# Antibody variants against an ArsR-type helix-turn-helix protein

The starting design is an antibody Fv that sits against helices and a loop of an HTH arsR-type domain-containing protein from Actinomycetes, mainly through its heavy chain. All structures and binding outcomes here are computed, and none comes from an experiment.

Target: MAARITTERITDHPDADAITLQGVLDALVDPVRRSIVRQLAKAPEDIACGTFDITVSRSTGTHHFKVLRQAGIIRQYYIGTSKMNTLRTDDLDQAFPGLLTAIVDAAARES

Starting design: VH: EVQLVQSGAEVKKPGASVKVSCKASGYFDPYDFFHWVRQAPGQGLEWIGYIDPEEGKTTYRRKFQGRVTMTADTSTSTVYMELSSLRSEDTAVYYCARFKKINRRLIDQYWGQGTLVTVSS VL: DVQVTQSPSSLSASVGDRVTITCRSSQSVSYNNGRTYLSWYLHKPGKAPQLLIYEVSKRASGVPDRFSGSGSGTDFTLTISSLQPEDFATYYCQQSLKGRWTFGQGTKVEIK

Predicted starting complex, target first:
């Protein structure tokens, strides 16, 4: 029996054409998830899960990242043992022109 | 329109420190990043680092790590760059630059007029 | 660290000439968002640096269309299609991947 080769660690990112307005809006009703998105929008690099400035438990944080990932707002990937996060800006702009920028601007005003 | 006004020229002795200010004419934007760049006589442009004035987070070029400190004062809309243990090769014109970025996309940018720092015995 | 190297170090040209300056990065300056963080600056003595081109080919606000940028991978070009008297200056390529900047050594464009 031949061994299988595993090619990816994270496989549940929706294709760009599967991203829906309802899914994006549902993912962004939560202020912690808006905070995660704002931090990603501001950062000069992608951000590791454990380094976000959020005041929730690790299990709650993992849930928030999963919701953002499955909605198509973020892409997650690994560098070594670090789970990194990036905004899917081009996919979101193609699907919903101007939406992400408006949310990021509005989230900056929530402080 | 945003303008950046830097402090005046400085003459320092080797081993001293210098603190250059950069005052913005309006409030800091949450997505502002203030960079510092210098040019020594006969040399090219050299990046020193940047500060995020809202969060106070800094990133320095490795060459300057341990000698440079950048700070921000929100109440006066002013950022500062302090360089310690000055040497003659630190003689340069120092520029601040304000870069607004959202998701690493450049939105706008402005430069200060420069501050001459001369290090001589 | 990413290094950027320009060529030539200097050149002499006349008003109306086409000028081409090249820049090579030591590694890719593209990010996983599909953007390439390569810029061009103009610098004159006694003045602040002026951003001309960012993301390889995008002109900054107020920059005349005689300035254009191109390139891919690690090789990039600034072109001035018809040199004007105000264009005699030193030009720098700059990478800004991950928010960290590196400038090339500069190209001085002098009047012939």
């Amino acid at each position: 029996m031949a061994a299988r080769i595993t090619t990816e660690r994270i496989t549940d990112h929706p294709d760009a054409d599967a991203i829906t307005l309802q899914g994006v809006l549902d993912a962004l009703v939560d202020p912690v998830r808006r905070s995660i998105v704002r931090q990603l929008a501001k950062a000069p690099e992608d951000i590791a899960c454990g380094t976000f400035d959020i005041t929730v438990s690790r299990s709650t944080g993992t849930h928030h990242f999963k919701v953002l990932r499955q909605a198509g707002i973020i892409r997650q990937y690994y560098i070594g043992t670090s789970k990194m996060n990036t905004l899917r800006t081009d996919d979101l702009d193609q699907a919903f022109p101007g939406l992400l920028t408006a949310i990021v601007d509005a989230a900056a005003r929530e402080s | 329109e945003v303008q950046l006004v830097q402090s005046g020229a400085e003459v320092k002795k080797p081993g001293a420190s210098v603190k250059v200010s950069c005052k913005a004419s309006g409030y800091f934007d949450p997505y502002d990043f203030f960079h510092w760049v210098r040019q020594a006589p006969g040399q090219g442009l050299e990046w020193i680092g940047y500060i995020d004035p809202e969060e106070g987070k800094t990133t320095y070029r490795r060459k300057f790590q341990g000698r440079v400190t950048m700070t921000a004062d929100t109440s006066t809309s002013t950022v500062y760059m302090e360089l310690s243990s000055l040497r003659s090769e630190d003689t340069a014109v120092y520029y601040c630059a304000r870069f607004k970025k959202i998701n690493r996309r450049l939105i706008d940018q402005y430069w200060g007029q420069g501050t001459l720092v001369t290090v001589s015995s | 660290d990413v290094q950027v190297t320009q060529s030539p170090s200097s050149l002499s040209a006349s008003v109306g000439d086409r000028v081409t300056i090249t820049c090579r990065s030591s590694q890719s300056v593209s990010y996983n968002n599909g953007r390439t963080y390569l810029s061009w600056y103009l610098h004159k003595p006694g003045k602040a640096p002026q951003l001309l081109i960012y993301e390889v080919s995008k002109r900054a606000s107020g920059v005349p269309d005689r300035f254009s940028g191109s390139g891919s991978g690690t090789d990039f070009t600034l072109t001035i299609s018809s040199l004007q008297p105000e264009d005699f200056a030193t030009y720098y390529c700059q990478q800004s991947l991950k928010g960290r900047w590196t400038f090339g050594q500069g190209t001085k464009v002098e009047i012939k």

Numbering is sequential along each chain. Heavy-chain P30, Y31, F33, D52 and E54 surround target K42. In CDR-H3, heavy-chain N103 hydrogen-bonds to target A41 and T89, while heavy-chain R104 and R105 form salt bridges with target D46 and D93, respectively. Light-chain Y31 and K98 lie against target D46 and E45. This design is the first baseline.

## Heavy-chain F33Y, light-chain N32S and K98G

What do these changes do together?

Result: The variant ranks about level with the baseline. Heavy-chain Y33 trades packing against target K42 for a hydrogen bond to its backbone, and heavy-chain R104 gains one to target P44's backbone. These gains may be offset, since light-chain G98 leaves target E45 and heavy-chain E54 loses its salt bridge to target K42.

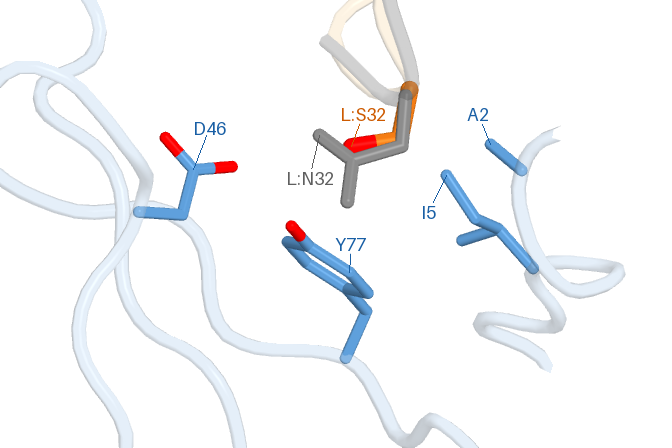
Light-chain N32S (old side chain gray, new orange) near target I5, D46 and Y77 (blue), with the old binder overlaid on the new pose. The close-ups each come from a single predicted structure, whose polar contacts are dashed; only those that persist from model to model count as bonds in the text.

## Light-chain Y31H

How does a smaller ring fare?

Result: Predicted affinity is essentially unchanged. Tyrosine packs against target D46 and hydrogen-bonds to its backbone, whereas histidine only grazes it, so those contacts appear dispensable.

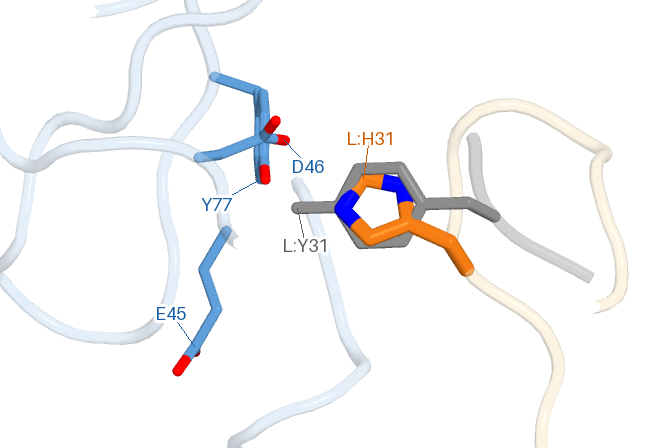
Light-chain Y31H near target E45, D46 and Y77.

## Heavy-chain N103S

What follows from shortening this polar side chain?

Result: The variant scores far below the baseline. Asparagine packs against target L87 besides bonding to target A41 and T89. Serine may fill too little of this site, but the variant cannot be placed reliably.

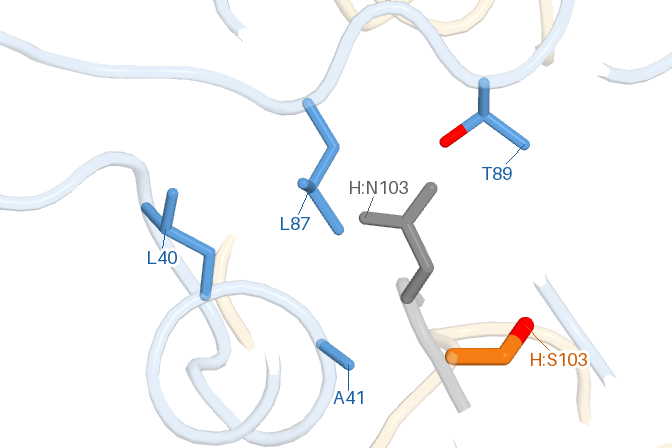
Heavy-chain N103S overlaid on the earlier pose, near target A41, L87 and T89.

## Heavy-chain R105N

What if a neutral amide replaces arginine?

Result: The change is predicted to weaken binding greatly. Asparagine cannot reproduce the salt bridge to target D93, but with no dependable binding arrangement to inspect, the cause is uncertain.

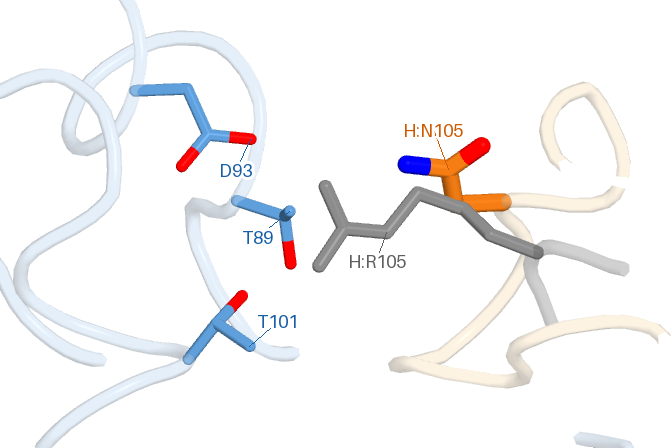
Heavy-chain R105N near target T89, D93 and T101.

## Heavy-chain F33L and N103R, light-chain K98R

How do a leucine and two arginines compare?

Result: The variant ranks far lower, and its placement is uncertain. The original residues meet target K42, the target surface around T89, and target E45, respectively. Arginine may fit poorly at heavy-chain 103, though no single change can be blamed.

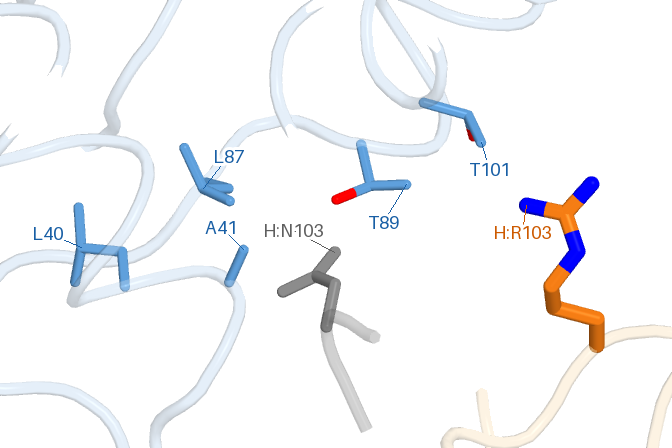
Heavy-chain N103R overlaid on the earlier pose, near target A41, L87 and T89.

## Heavy-chain D52E

Does the length of this acid matter?

Result: The variant scores about the same. Glutamate keeps the salt bridge to target K42 and adds packing against it, so either acid seems adequate.

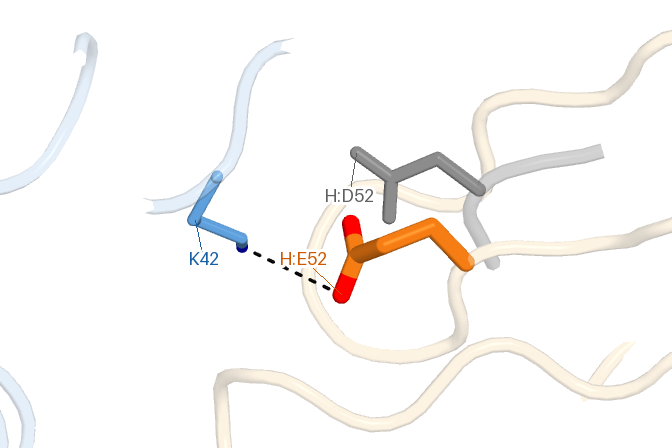
Heavy-chain D52E beside target K42.

## Heavy-chain R105T

What does threonine do in arginine's place?

Result: Predicted affinity holds steady, although the salt bridge to target D93 disappears and threonine makes no lasting contact. Charge loss alone therefore cannot explain heavy-chain R105N, and the contacts leave the difference unresolved.

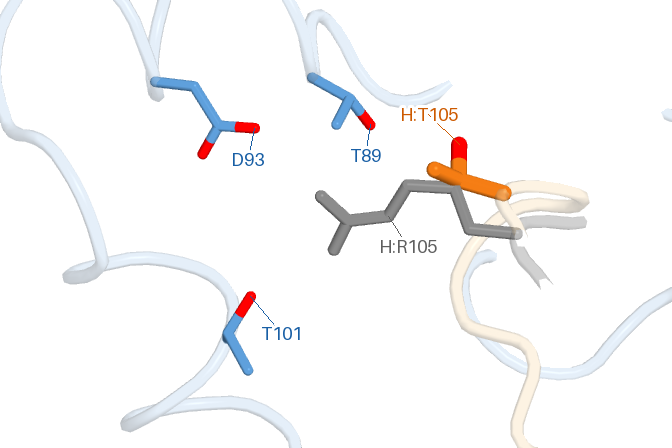
Heavy-chain R105T near target T89, D93 and T101.

## Light-chain Y31D

What happens when an acid replaces this ring?

Result: Predicted affinity is much higher, and this variant becomes the baseline. Aspartate gives up tyrosine's contacts with target D46 and makes no stable ones itself. However, light-chain N32 now packs against target I5, and light-chain N33 hydrogen-bonds to target R75 and T86. The loop probably settles differently, outweighing the lost salt bridge between light-chain R35 and target D90.

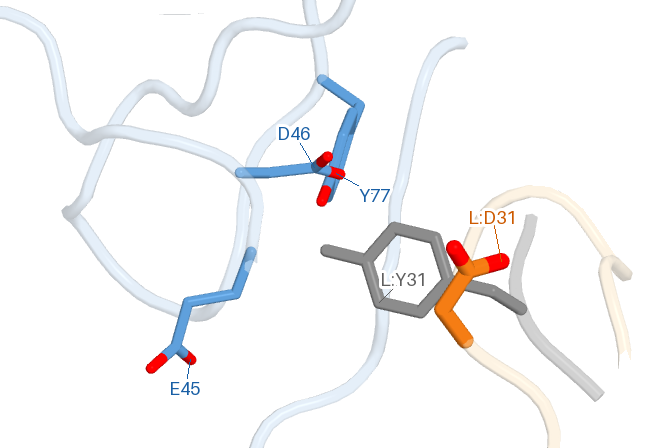
Light-chain Y31D near target E45, D46 and Y77.

## Light-chain N33Y

How does tyrosine compare with asparagine here?

Result: The modelled interface deteriorates. Tyrosine retains packing against target T86 but loses the hydrogen bonds to target R75 and T86, suggesting that the compact amide better matches these polar partners.

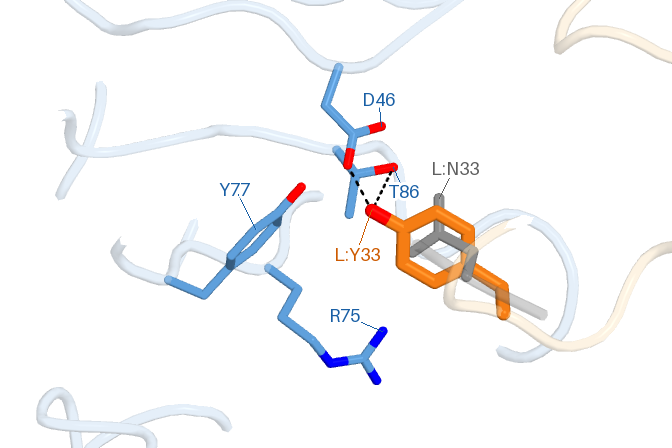
Light-chain N33Y near target R75, Y77 and T86.

## Heavy-chain D52Y, N103H and R104F

What is the effect of rings at all three positions?

Result: Predicted affinity is far lower, and no trustworthy pose emerges. The changes remove the charges that pair with target K42 and D46, along with the amide that bonds to target T89. Any of these losses could contribute.

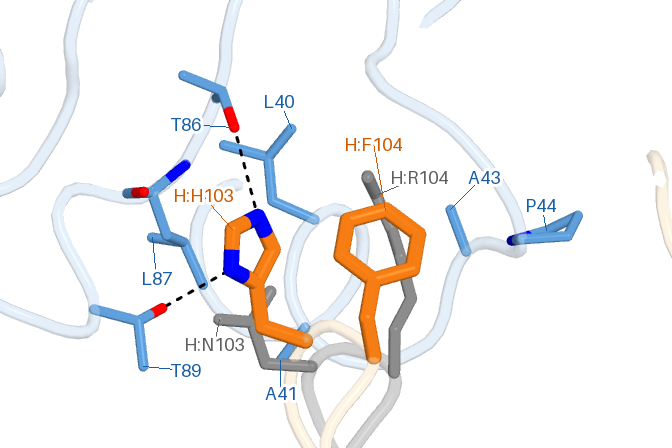
Heavy-chain N103H and R104F near target A41, P44, L87 and T89.

## Heavy-chain P30F and E55N, light-chain N32S

How does this combination across three loops rank?

Result: It ranks higher and becomes the baseline. Heavy-chain F30 keeps proline's contacts and adds packing against target R38, K42 and V104. Light-chain S32 exchanges packing on target I5 and a hydrogen bond to target Y77 for bonds to target D46 and R75, while resting against Y77. Heavy-chain N55 loses a marginal contact with target K42.

Elsewhere, heavy-chain Y31 stops packing against target V104, and heavy-chain N103 loses its packing on target L87 and its bond to target T89. The phenylalanine and serine plausibly outweigh these losses, but neither is isolated here.

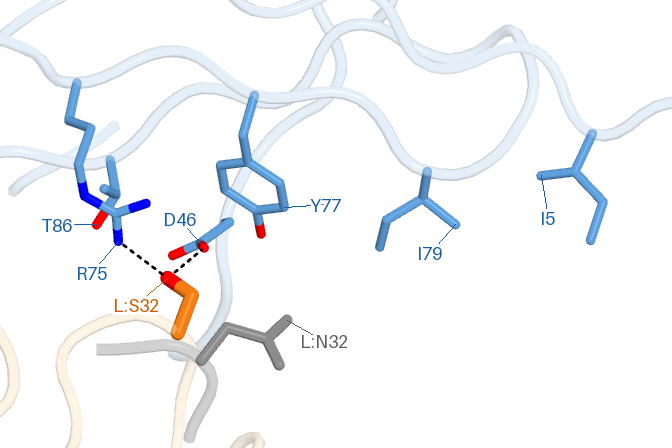
Light-chain N32S near target I5, D46, R75 and Y77.

## Heavy-chain R105K

Does the kind of positive side chain matter?

Result: The ranking hardly moves. Arginine in this baseline pairs with target D90 and D93, and lysine only with D93, so the extra salt bridge appears to add little.

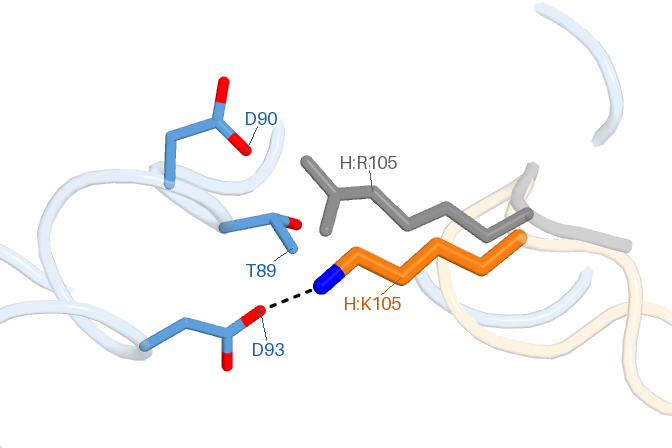
Heavy-chain R105K near target T89, D90 and D93.

## Light-chain G99W

What comes of replacing glycine with a large ring?

Result: Predicted binding stays much the same. Tryptophan rests against target P44, which glycine only brushes, and light-chain K98 gains a salt bridge to target E45. The added contacts bring no evident benefit.

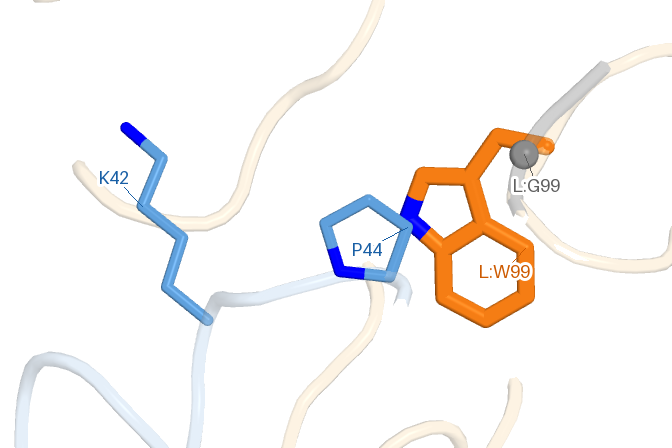
Light-chain G99W near target K42 and P44.

## Light-chain K98E

What does reversing this charge do?

Result: The variant scores on a par with the baseline. Glutamate still packs against target E45 despite their like charges, perhaps because water screens the repulsion.

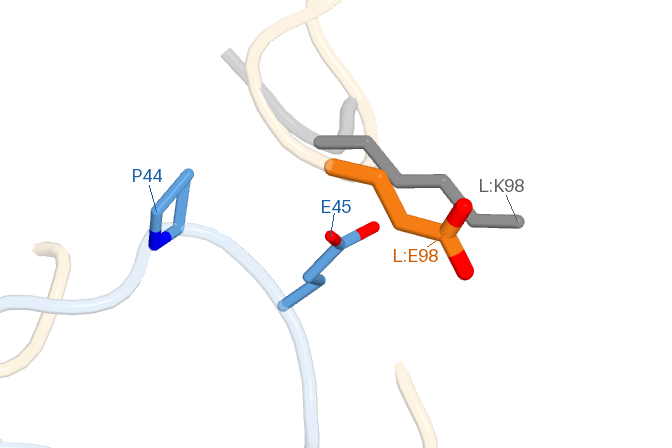
Light-chain K98E near target P44 and E45.

## Light-chain K98R

How does arginine fare at the same position?

Result: Predicted affinity is similar. Arginine keeps the packing against target E45 and adds a salt bridge, further suggesting that charge matters little here.

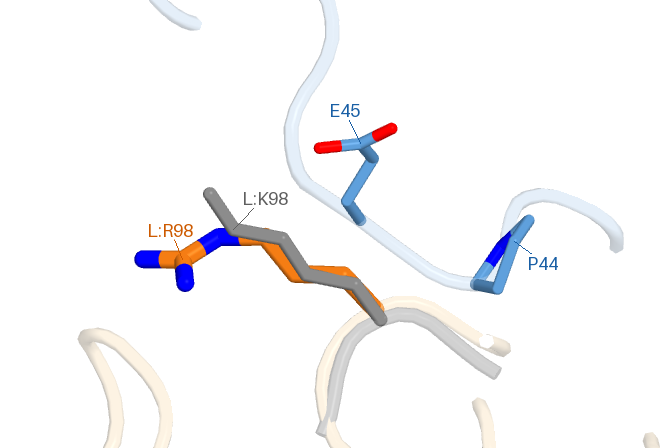
Light-chain K98R near target P44 and E45.

## Heavy-chain N103L

What if a similarly sized nonpolar residue replaces the amide?

Result: The change is predicted to strengthen binding and joins the baseline. Leucine preserves the backbone hydrogen bond to target A41 and packing against target T89, while adding packing against target A41, L100 and V104. This largely nonpolar patch seems to reward hydrophobic filling, consistent with serine's poor showing.

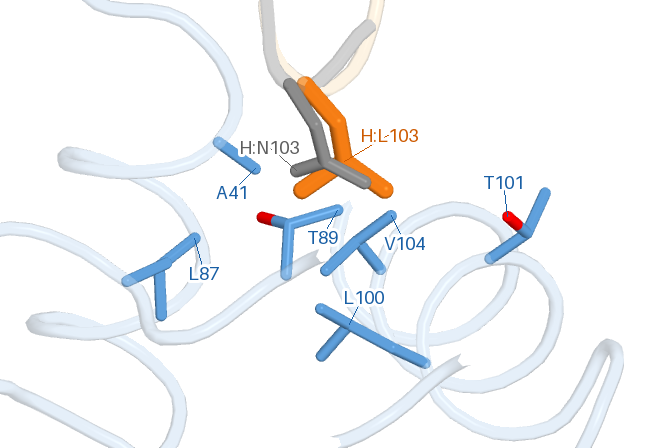
Heavy-chain N103L near target A41, T89, L100 and V104.

## Light-chain K98Y

How does an aromatic residue compare with lysine?

Result: The two rank about equally. Tyrosine lies against target E45 as lysine does, so the position appears tolerant, and the baseline stands.

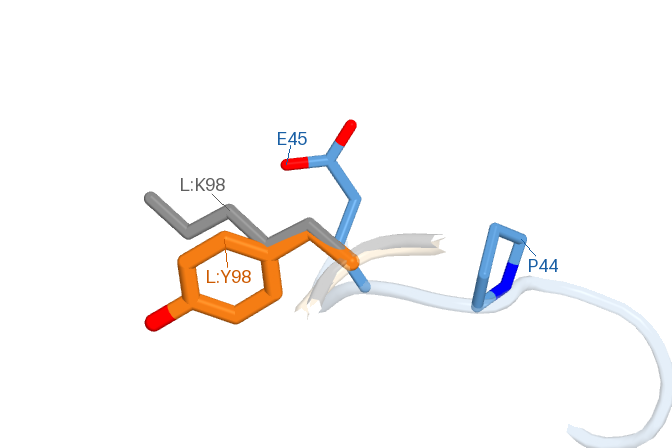
Light-chain K98Y near target P44 and E45.

## The final design

The best design carries heavy-chain P30F, E55N and N103L with light-chain Y31D and N32S. It ranks far above the start, and its interface is predicted with confidence.

Final design: VH: EVQLVQSGAEVKKPGASVKVSCKASGYFDFYDFFHWVRQAPGQGLEWIGYIDPENGKTTYRRKFQGRVTMTADTSTSTVYMELSSLRSEDTAVYYCARFKKILRRLIDQYWGQGTLVTVSS VL: DVQVTQSPSSLSASVGDRVTITCRSSQSVSDSNGRTYLSWYLHKPGKAPQLLIYEVSKRASGVPDRFSGSGSGTDFTLTISSLQPEDFATYYCQQSLKGRWTFGQGTKVEIK

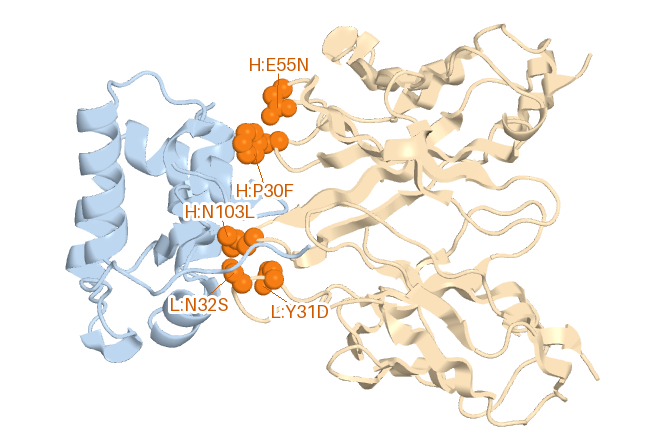
The final complex, with the target pale blue, the binder pale orange and side chains that differ from the start as orange spheres.

## What this target wants from a binder

The predictions favor hydrophobic packing on the target's helices: leucine at heavy-chain 103 against target A41, L100 and V104, and probably aromatic residues at heavy-chain 30, 31 and 33 around target K42. Acids at heavy-chain 52 and 54 pair with that lysine, and heavy-chain R104 pairs with target D46, although the need for each charge is not tested alone.

In the light chain, they favor aspartate at 31, apparently acting indirectly, and small polar residues at 32 and 33 that hydrogen-bond to target D46, R75 and T86. Light-chain 98 and 99 accept the substitutions tried singly without gain, and heavy-chain 105 accepts arginine, lysine or threonine.

The predictions argue against serine at heavy-chain 103, asparagine at heavy-chain 105 and tyrosine at light-chain 33. Arginine or histidine at heavy-chain 103 and rings at heavy-chain 52 and 104 also warrant caution, though that evidence comes only from combined changes.